The starting design is a nanobody against an N-acetyltransferase from Veillonella sp. Residues are numbered sequentially along each chain, not by an antibody scheme.

Target: MLDLIITVHDEANVGEIHAYTQDNVLAGRITYVKNDAHHITIEHTYVEEAFNGQGVGGQLVKAAIEYCEANNIKITPVCPYVVHYFEKHADEVASVLYK

Starting nanobody: QVQLVESGGGSVQAGGSLRLSCAASGYTDSIRAYAWFRQAPGKGDERVAVISRRFSITNYADSVKGRFTISQDNAKNTVYLQMNSLKPEDTALYYCASISRLGRSGNYDNWGQGTQVTVSS

Backbone model:
Amino acid sequence: MLDLIITVHDEANVGEIHAYTQDNVLAGRITYVKNDAHHITIEHTYVEEAFNGQGVGGQLVKAAIEYCEANNIKITPVCPYVVHYFEKHADEVASVLYK
Amino acid sequence: QVQLVESGGGSVQAGGSLRLSCAASGYTDSIRAYAWFRQAPGKGDERVAVISRRFSITNYADSVKGRFTISQDNAKNTVYLQMNSLKPEDTALYYCASISRLGRSGNYDNWGQGTQVTVSS
Repeated sequence: MLDLIITVHDEANVGEIHAYTQDNVLAGRITYVKNDAHHITIEHTYVEEAFNGQGVGGQLVKAAIEYCEANNIKITPVCPYVVHYFEKHADEVASVLYK
Repeated sequence: QVQLVESGGGSVQAGGSLRLSCAASGYTDSIRAYAWFRQAPGKGDERVAVISRRFSITNYADSVKGRFTISQDNAKNTVYLQMNSLKPEDTALYYCASISRLGRSGNYDNWGQGTQVTVSS
């Protein structure tokens, strides 16, 4: 499992969560739109080809969940990767799933 | 259950610094995030800072950004608030809170009793 540095780039209507290696190489990112102050829609998950199969996507989703829990934000998953993750990990995501 | 106990409050002149600590005990493995809140006389609660436990993702109220720093030592189950360049309007009861994995609402479900910070001009 890579030791990734997570950064959140939150703007007025959109945002991204980035994962970097310790050498500051971008390994992946999640993009989202802000439905309101307490609701985001995750639209895309990108994992750089060089980092495929190393758990980057899963770490990005976990970081998104953690960020949202800490800030009272609920998530609508649209990105197929995140949709599948939420279906497979229902208990883990219950605190942040938008209903 | 999680218990949270704050320390480090006190009186200081404007421009000074204080460092608050919040020690967690009990079911600490369930903790997902810590936050510092404050309540000034005659005002509602304000979330001052938050830190996520695993990834240390931080967020700050605009009123303290650049002056306050939240940090954590997960080996000690302790969260800190370094408060620099203090102003009289920072006078408040400061208390920590946590979100646990078992809390489905995403709301803070554990609260400390608080430590008083008083900043004189």

The nanobody sits along a target helix. In its CDR2, Ser52 hydrogen-bonds to the target's Glu66 and Asn59 to Asn71, while Phe55 and Ile57 lie across the helix and a neighboring strand. From CDR1, Arg32 forms a salt bridge with the target's Glu69. Framework Arg47 and CDR3's Ile99 and Tyr108 gather around the target's Ala70. All structures and binding effects here are computed rather than measured, and may be mistaken.

Does the CDR2 swap Arg53Tyr enhance binding to the target?

Prediction: Yes, it enhances binding. Both side chains only graze the target's Glu66, so local contacts explain little, though the nanobody's Gly106 gains a backbone hydrogen bond with the target's Glu69. This mutant becomes the current lead.

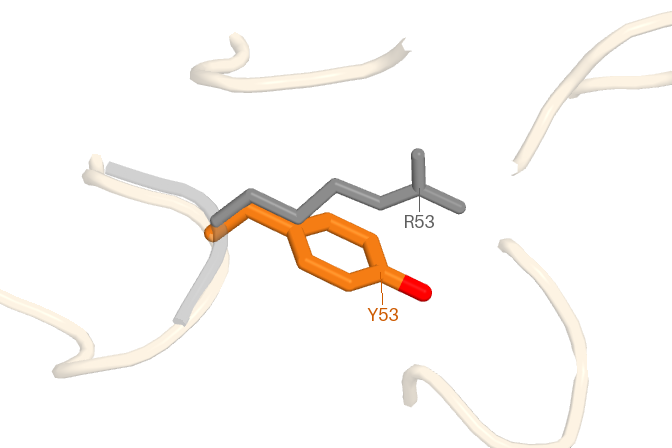
Arg53Tyr, with the old side chain gray and the new one orange; target residues, blue in these close-ups, are too distant to appear here. Each close-up shows one of several predicted models, with close polar atoms joined by dashes; the text follows the consensus of the predictions, so the two can differ.

I need a binder at least as good as the current lead. Does Tyr53Val clear that bar?

Prediction: No, it falls far short. The mutant cannot be placed reliably on the target. Losing a glancing contact with Glu66 hardly explains this; perhaps short, branched valine alters the loop's shape.

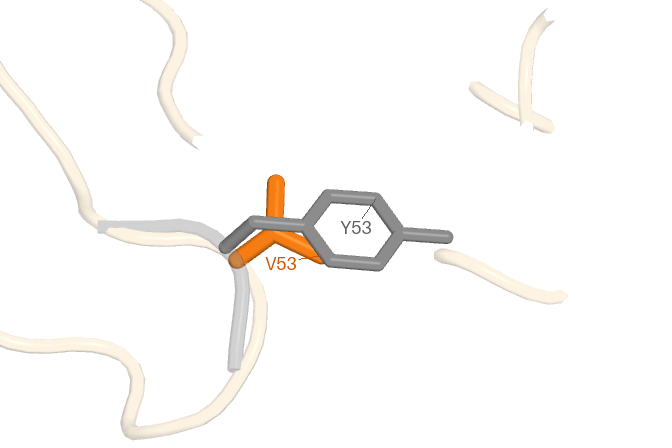
Tyr53Val, with no target residue near enough to draw.

Should I expect Arg32Gly/Arg54Ala to leave binding intact, or change it?

Prediction: Change it, much for the worse. No dependable binding arrangement emerges. Glycine cannot make Arg32's salt bridge to the target's Glu69, a plausible cause, whereas position 54 bonds to Glu66 through its backbone. The pair's effects cannot be separated.

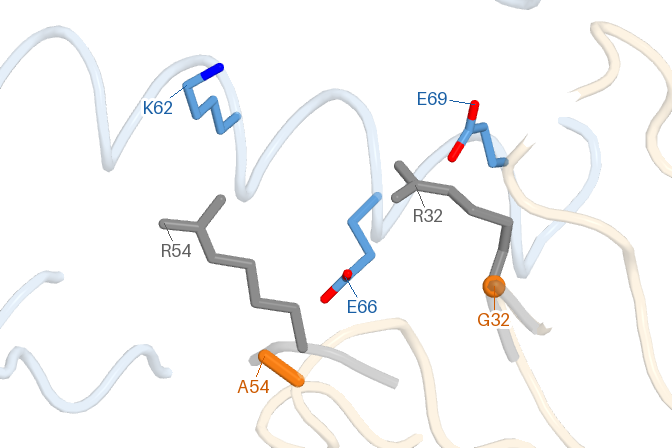
Arg32Gly/Arg54Ala laid onto the earlier pose, beside the target's Lys62, Glu66 and Glu69.

Is Arg54Tyr harmful or helpful to the complex?

Prediction: Helpful. The backbone hydrogen bond to the target's Glu66 persists. In the starting design, Arg54 lies near the target's likewise positive Lys62, so a neutral residue may relieve repulsion. Tyr54 joins Tyr53 in the current lead.

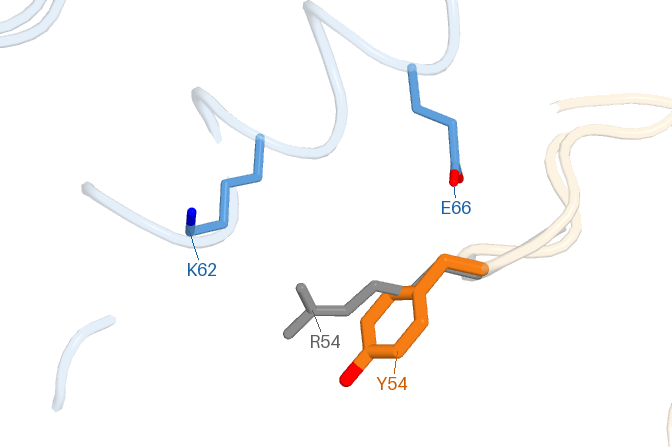
Arg54Tyr with the target's Lys62 and Glu66.

What does Ile57Ser do to the interaction?

Prediction: It loosens it greatly. Ile57 nestles against the target's Ile6, Val8, Ala63 and Tyr67. Small, polar serine probably leaves this hydrophobic patch uncovered, and the mutant's position becomes uncertain.

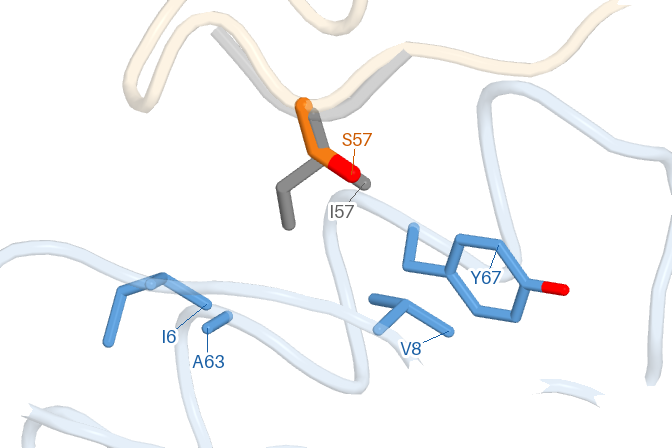
Ile57Ser laid onto the earlier pose, facing the target's Ile6, Val8, Ala63 and Tyr67.

Does Arg32Tyr enhance binding?

Prediction: No, it sharply reduces binding. No trustworthy complex forms. Tyrosine is large but uncharged, so the likely cause is losing the salt bridge to the target's Glu69.

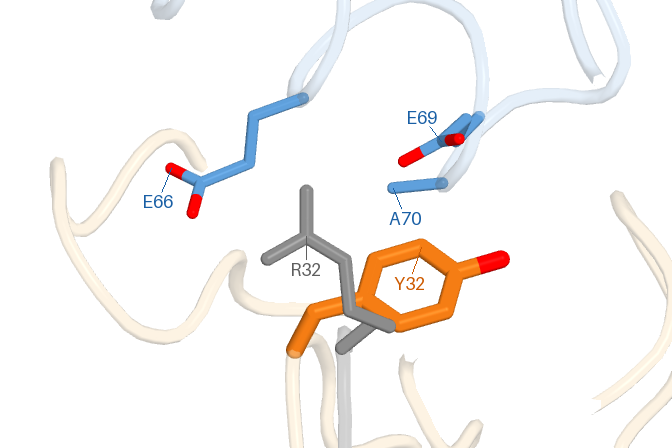
Arg32Tyr near the target's Glu66, Glu69 and Ala70.

Is Phe55Leu/Ser105Asn at least as good as the current lead?

Prediction: No, it falls well short. Phe55 rests against the target's Ile6, Lys62, Ala63 and Glu66, while Ser105, in CDR3, hydrogen-bonds to the backbone of the target's Ser95. The mutant has no reliable placement, and either swap could be responsible.

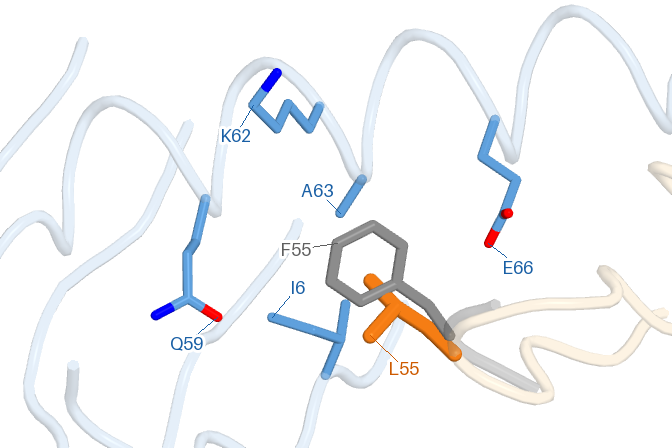
Phe55Leu from this pair, laid onto the earlier pose near the target's Ile6, Lys62, Ala63 and Glu66.

Should I expect Ala33Ser/Phe55Ile to preserve binding, or change it?

Prediction: Change it, greatly for the worse. Ala33, in CDR1, touches the target's Ala70. Serine adds polarity at that nonpolar contact, and isoleucine lacks Phe55's broad ring. Either might explain why the mutant finds no settled position.

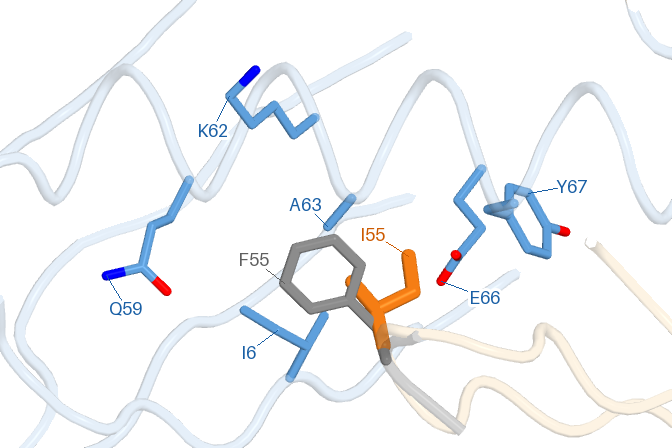
Phe55Ile from this pair, laid onto the earlier pose near the target's Ile6, Lys62, Ala63 and Glu66.

Is Phe55His harmful or helpful?

Prediction: Very harmful. The complex becomes uncertain even though a flat ring remains. Smaller, more polar histidine probably suits the target's Ile6 and Ala63 poorly.

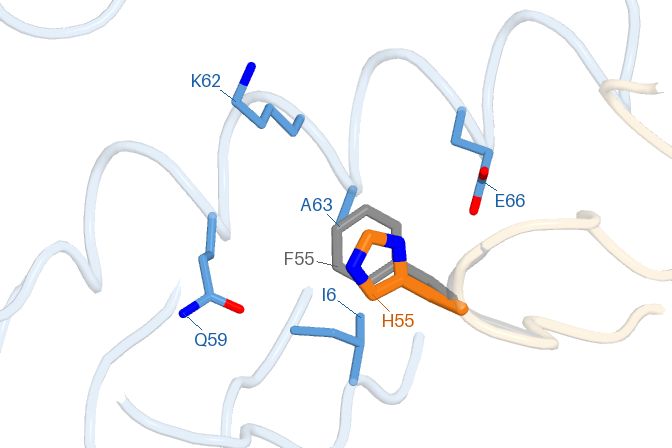
Phe55His laid onto the earlier pose, by the target's Ile6, Lys62, Ala63 and Glu66.

What does Val50Trp/Asn59Leu do to the interaction?

Prediction: It loosens it severely. No convincing arrangement remains. In CDR2, Val50 touches the target's Ala70, where tryptophan may be too bulky, and leucine cannot reproduce Asn59's hydrogen bond to the target's Asn71. Neither swap can be singled out.

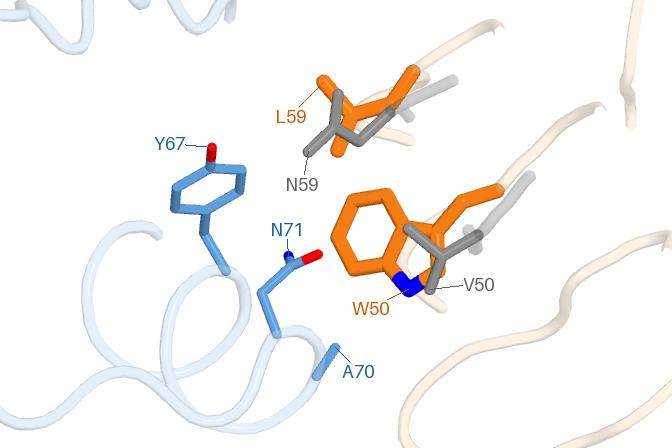
Val50Trp/Asn59Leu beside the target's Tyr67, Ala70 and Asn71.

Does Ser52Thr/Asn59Met enhance binding?

Prediction: Yes, it greatly enhances binding. Thr52 keeps a hydroxyl and the hydrogen bond to the target's Glu66. Met59 gives up the bond to Asn71 and leans on the target's Tyr67. The nanobody's Phe55 now also reaches the target's Gln59, while its Ala33 and Val50 leave Ala70. Flexible methionine against an aromatic ring may help, but the credit belongs to the pair. Both swaps enter the current lead.

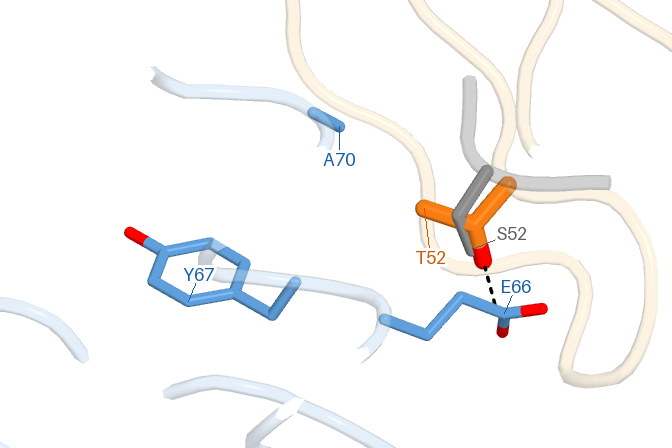
Ser52Thr from this pair, with the target's Glu66, Tyr67 and Ala70.

I need to match or beat the current lead. Does Phe55Asn/Ile99Phe manage that?

Prediction: No, it misses by a wide margin. The mutant cannot be positioned with confidence. Asparagine puts a small polar group in Phe55's largely nonpolar seat, and phenylalanine may crowd the target's Ala70, which Ile99 touches. Either or both could matter.

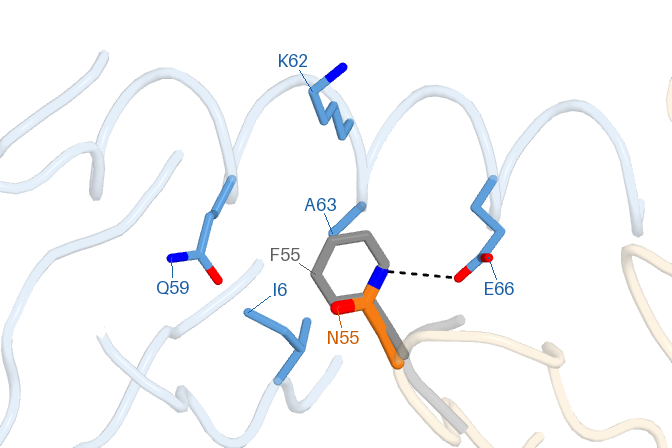
Phe55Asn from this pair, near the target's Ile6, Gln59, Lys62, Ala63 and Glu66.

Should I expect Tyr54Ile to leave binding intact, or change it?

Prediction: Leave it about intact. Isoleucine loses the tyrosine's close fit against the target's Glu66 but keeps the backbone hydrogen bond, and the nanobody's Tyr53 adds its own backbone bond to Glu66. The ring seems dispensable, consistent with charge removal being the benefit here. The current lead keeps Tyr54.

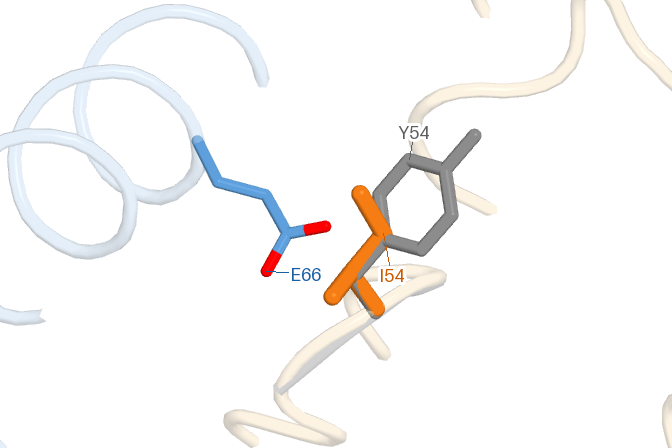
Tyr54Ile beside the target's Glu66.

Is Ile57Leu harmful or helpful?

Prediction: Harmful. Leucine still meets the target's Ile6, Val8 and Tyr67 and adds Ala63, but the nanobody's Phe55 loses touch with the target's Gln59. Different branching may disturb how these nanobody side chains fit together.

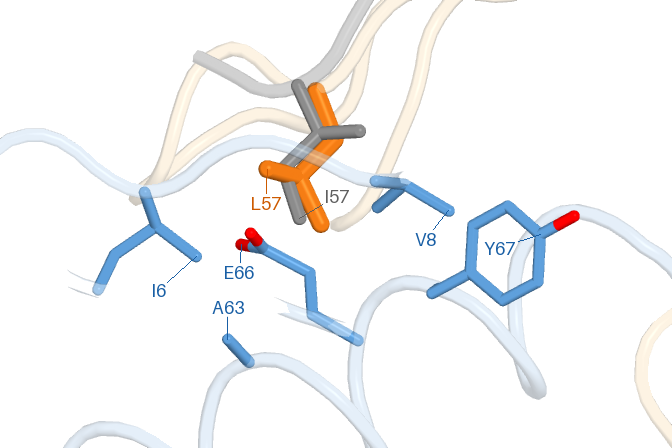
Ile57Leu among the target's Ile6, Val8, Ala63 and Tyr67.

What does Arg32His do to the interaction?

Prediction: It loosens it. Histidine touches and hydrogen-bonds to the target's Glu69, but the salt bridge is gone. A shorter, mostly neutral side chain appears to be only a partial substitute.

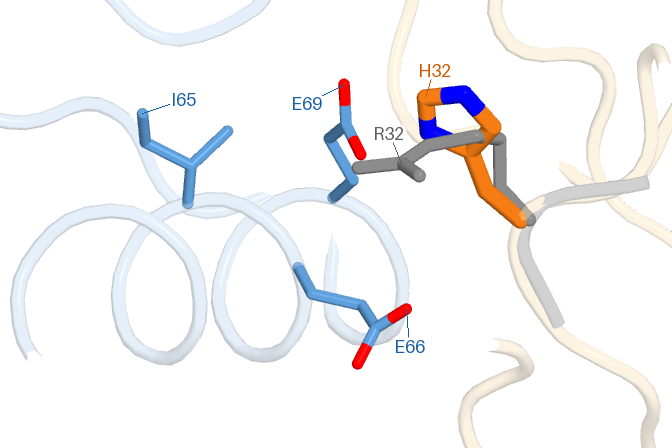
Arg32His with the target's Ile65, Glu66 and Glu69.

Does Arg32Leu/Phe55Ile enhance binding?

Prediction: No, it reduces binding drastically. No reliable complex emerges. The mutant removes both the charge facing the target's Glu69 and the ring spanning Ile6 and the helix, so their shares of the loss are unknown.

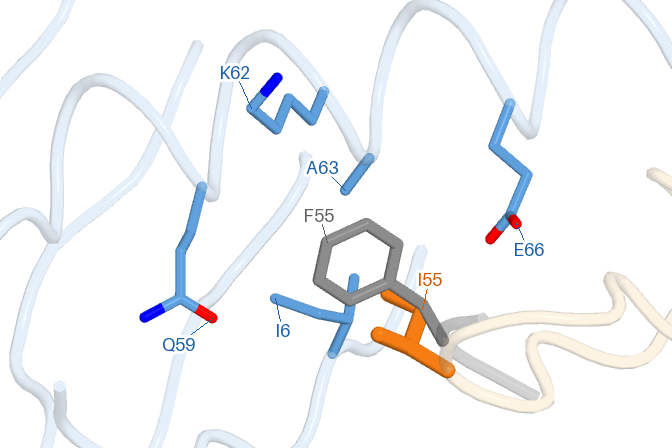
Phe55Ile from this pair, laid onto the earlier pose near the target's Ile6, Gln59, Lys62, Ala63 and Glu66.

Does Phe55Leu alone at least equal the current lead?

Prediction: No, it falls far below. Leucine keeps contact with the target's Lys62, Ala63 and Glu66 but misses Ile6 and Gln59. The nanobody's Tyr54 also loses its backbone bond to Glu66, and its Ile57 leaves Val8 and Tyr67. Hydrophobicity alone seems insufficient: phenylalanine's reach may steady the whole loop.

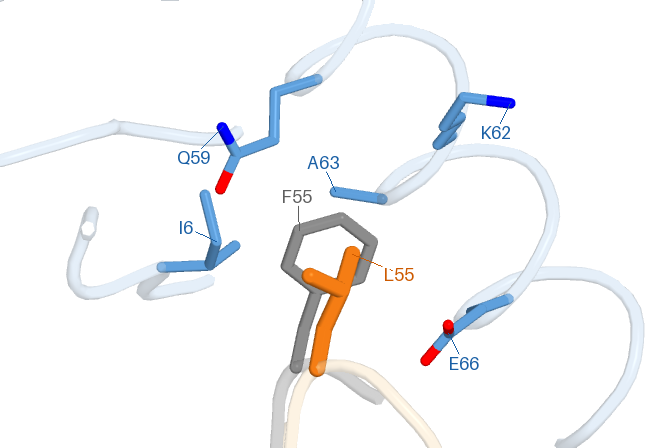
Phe55Leu with the target's Ile6, Gln59, Lys62, Ala63 and Glu66.

The best design overall carries Ser52Thr/Arg53Tyr/Arg54Tyr/Asn59Met. Its interface is modelled with confidence, and it is predicted to bind far better than the starting nanobody.

Final nanobody: QVQLVESGGGSVQAGGSLRLSCAASGYTDSIRAYAWFRQAPGKGDERVAVITYYFSITMYADSVKGRFTISQDNAKNTVYLQMNSLKPEDTALYYCASISRLGRSGNYDNWGQGTQVTVSS

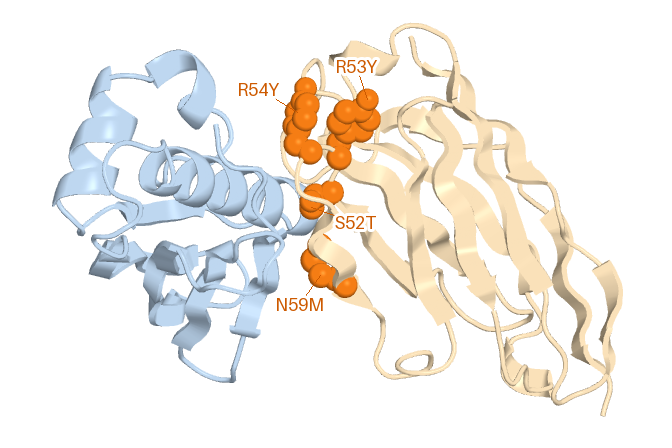
The final complex, with the target pale blue, the nanobody pale orange and the changed side chains as orange spheres.

For this target, the predictions favor a hydrophobic CDR2 core: phenylalanine at 55, bridging the target's Ile6 and its helix, and isoleucine at 57, covering Ile6, Val8 and Tyr67. They favor arginine at 32 opposite the target's Glu69, tyrosine at 53, and an uncharged residue such as tyrosine or isoleucine at 54. Threonine at 52, bonding to the target's Glu66, is favored together with methionine at 59 against Tyr67. The nanobody's Arg47, Ile99 and Tyr108 remain around the target's Ala70, though none is tested alone.

The predictions argue against removing the charge at 32, placing valine at 53, or putting smaller or polar side chains at 55 and 57. At those last two positions, even leucine is expected to weaken binding.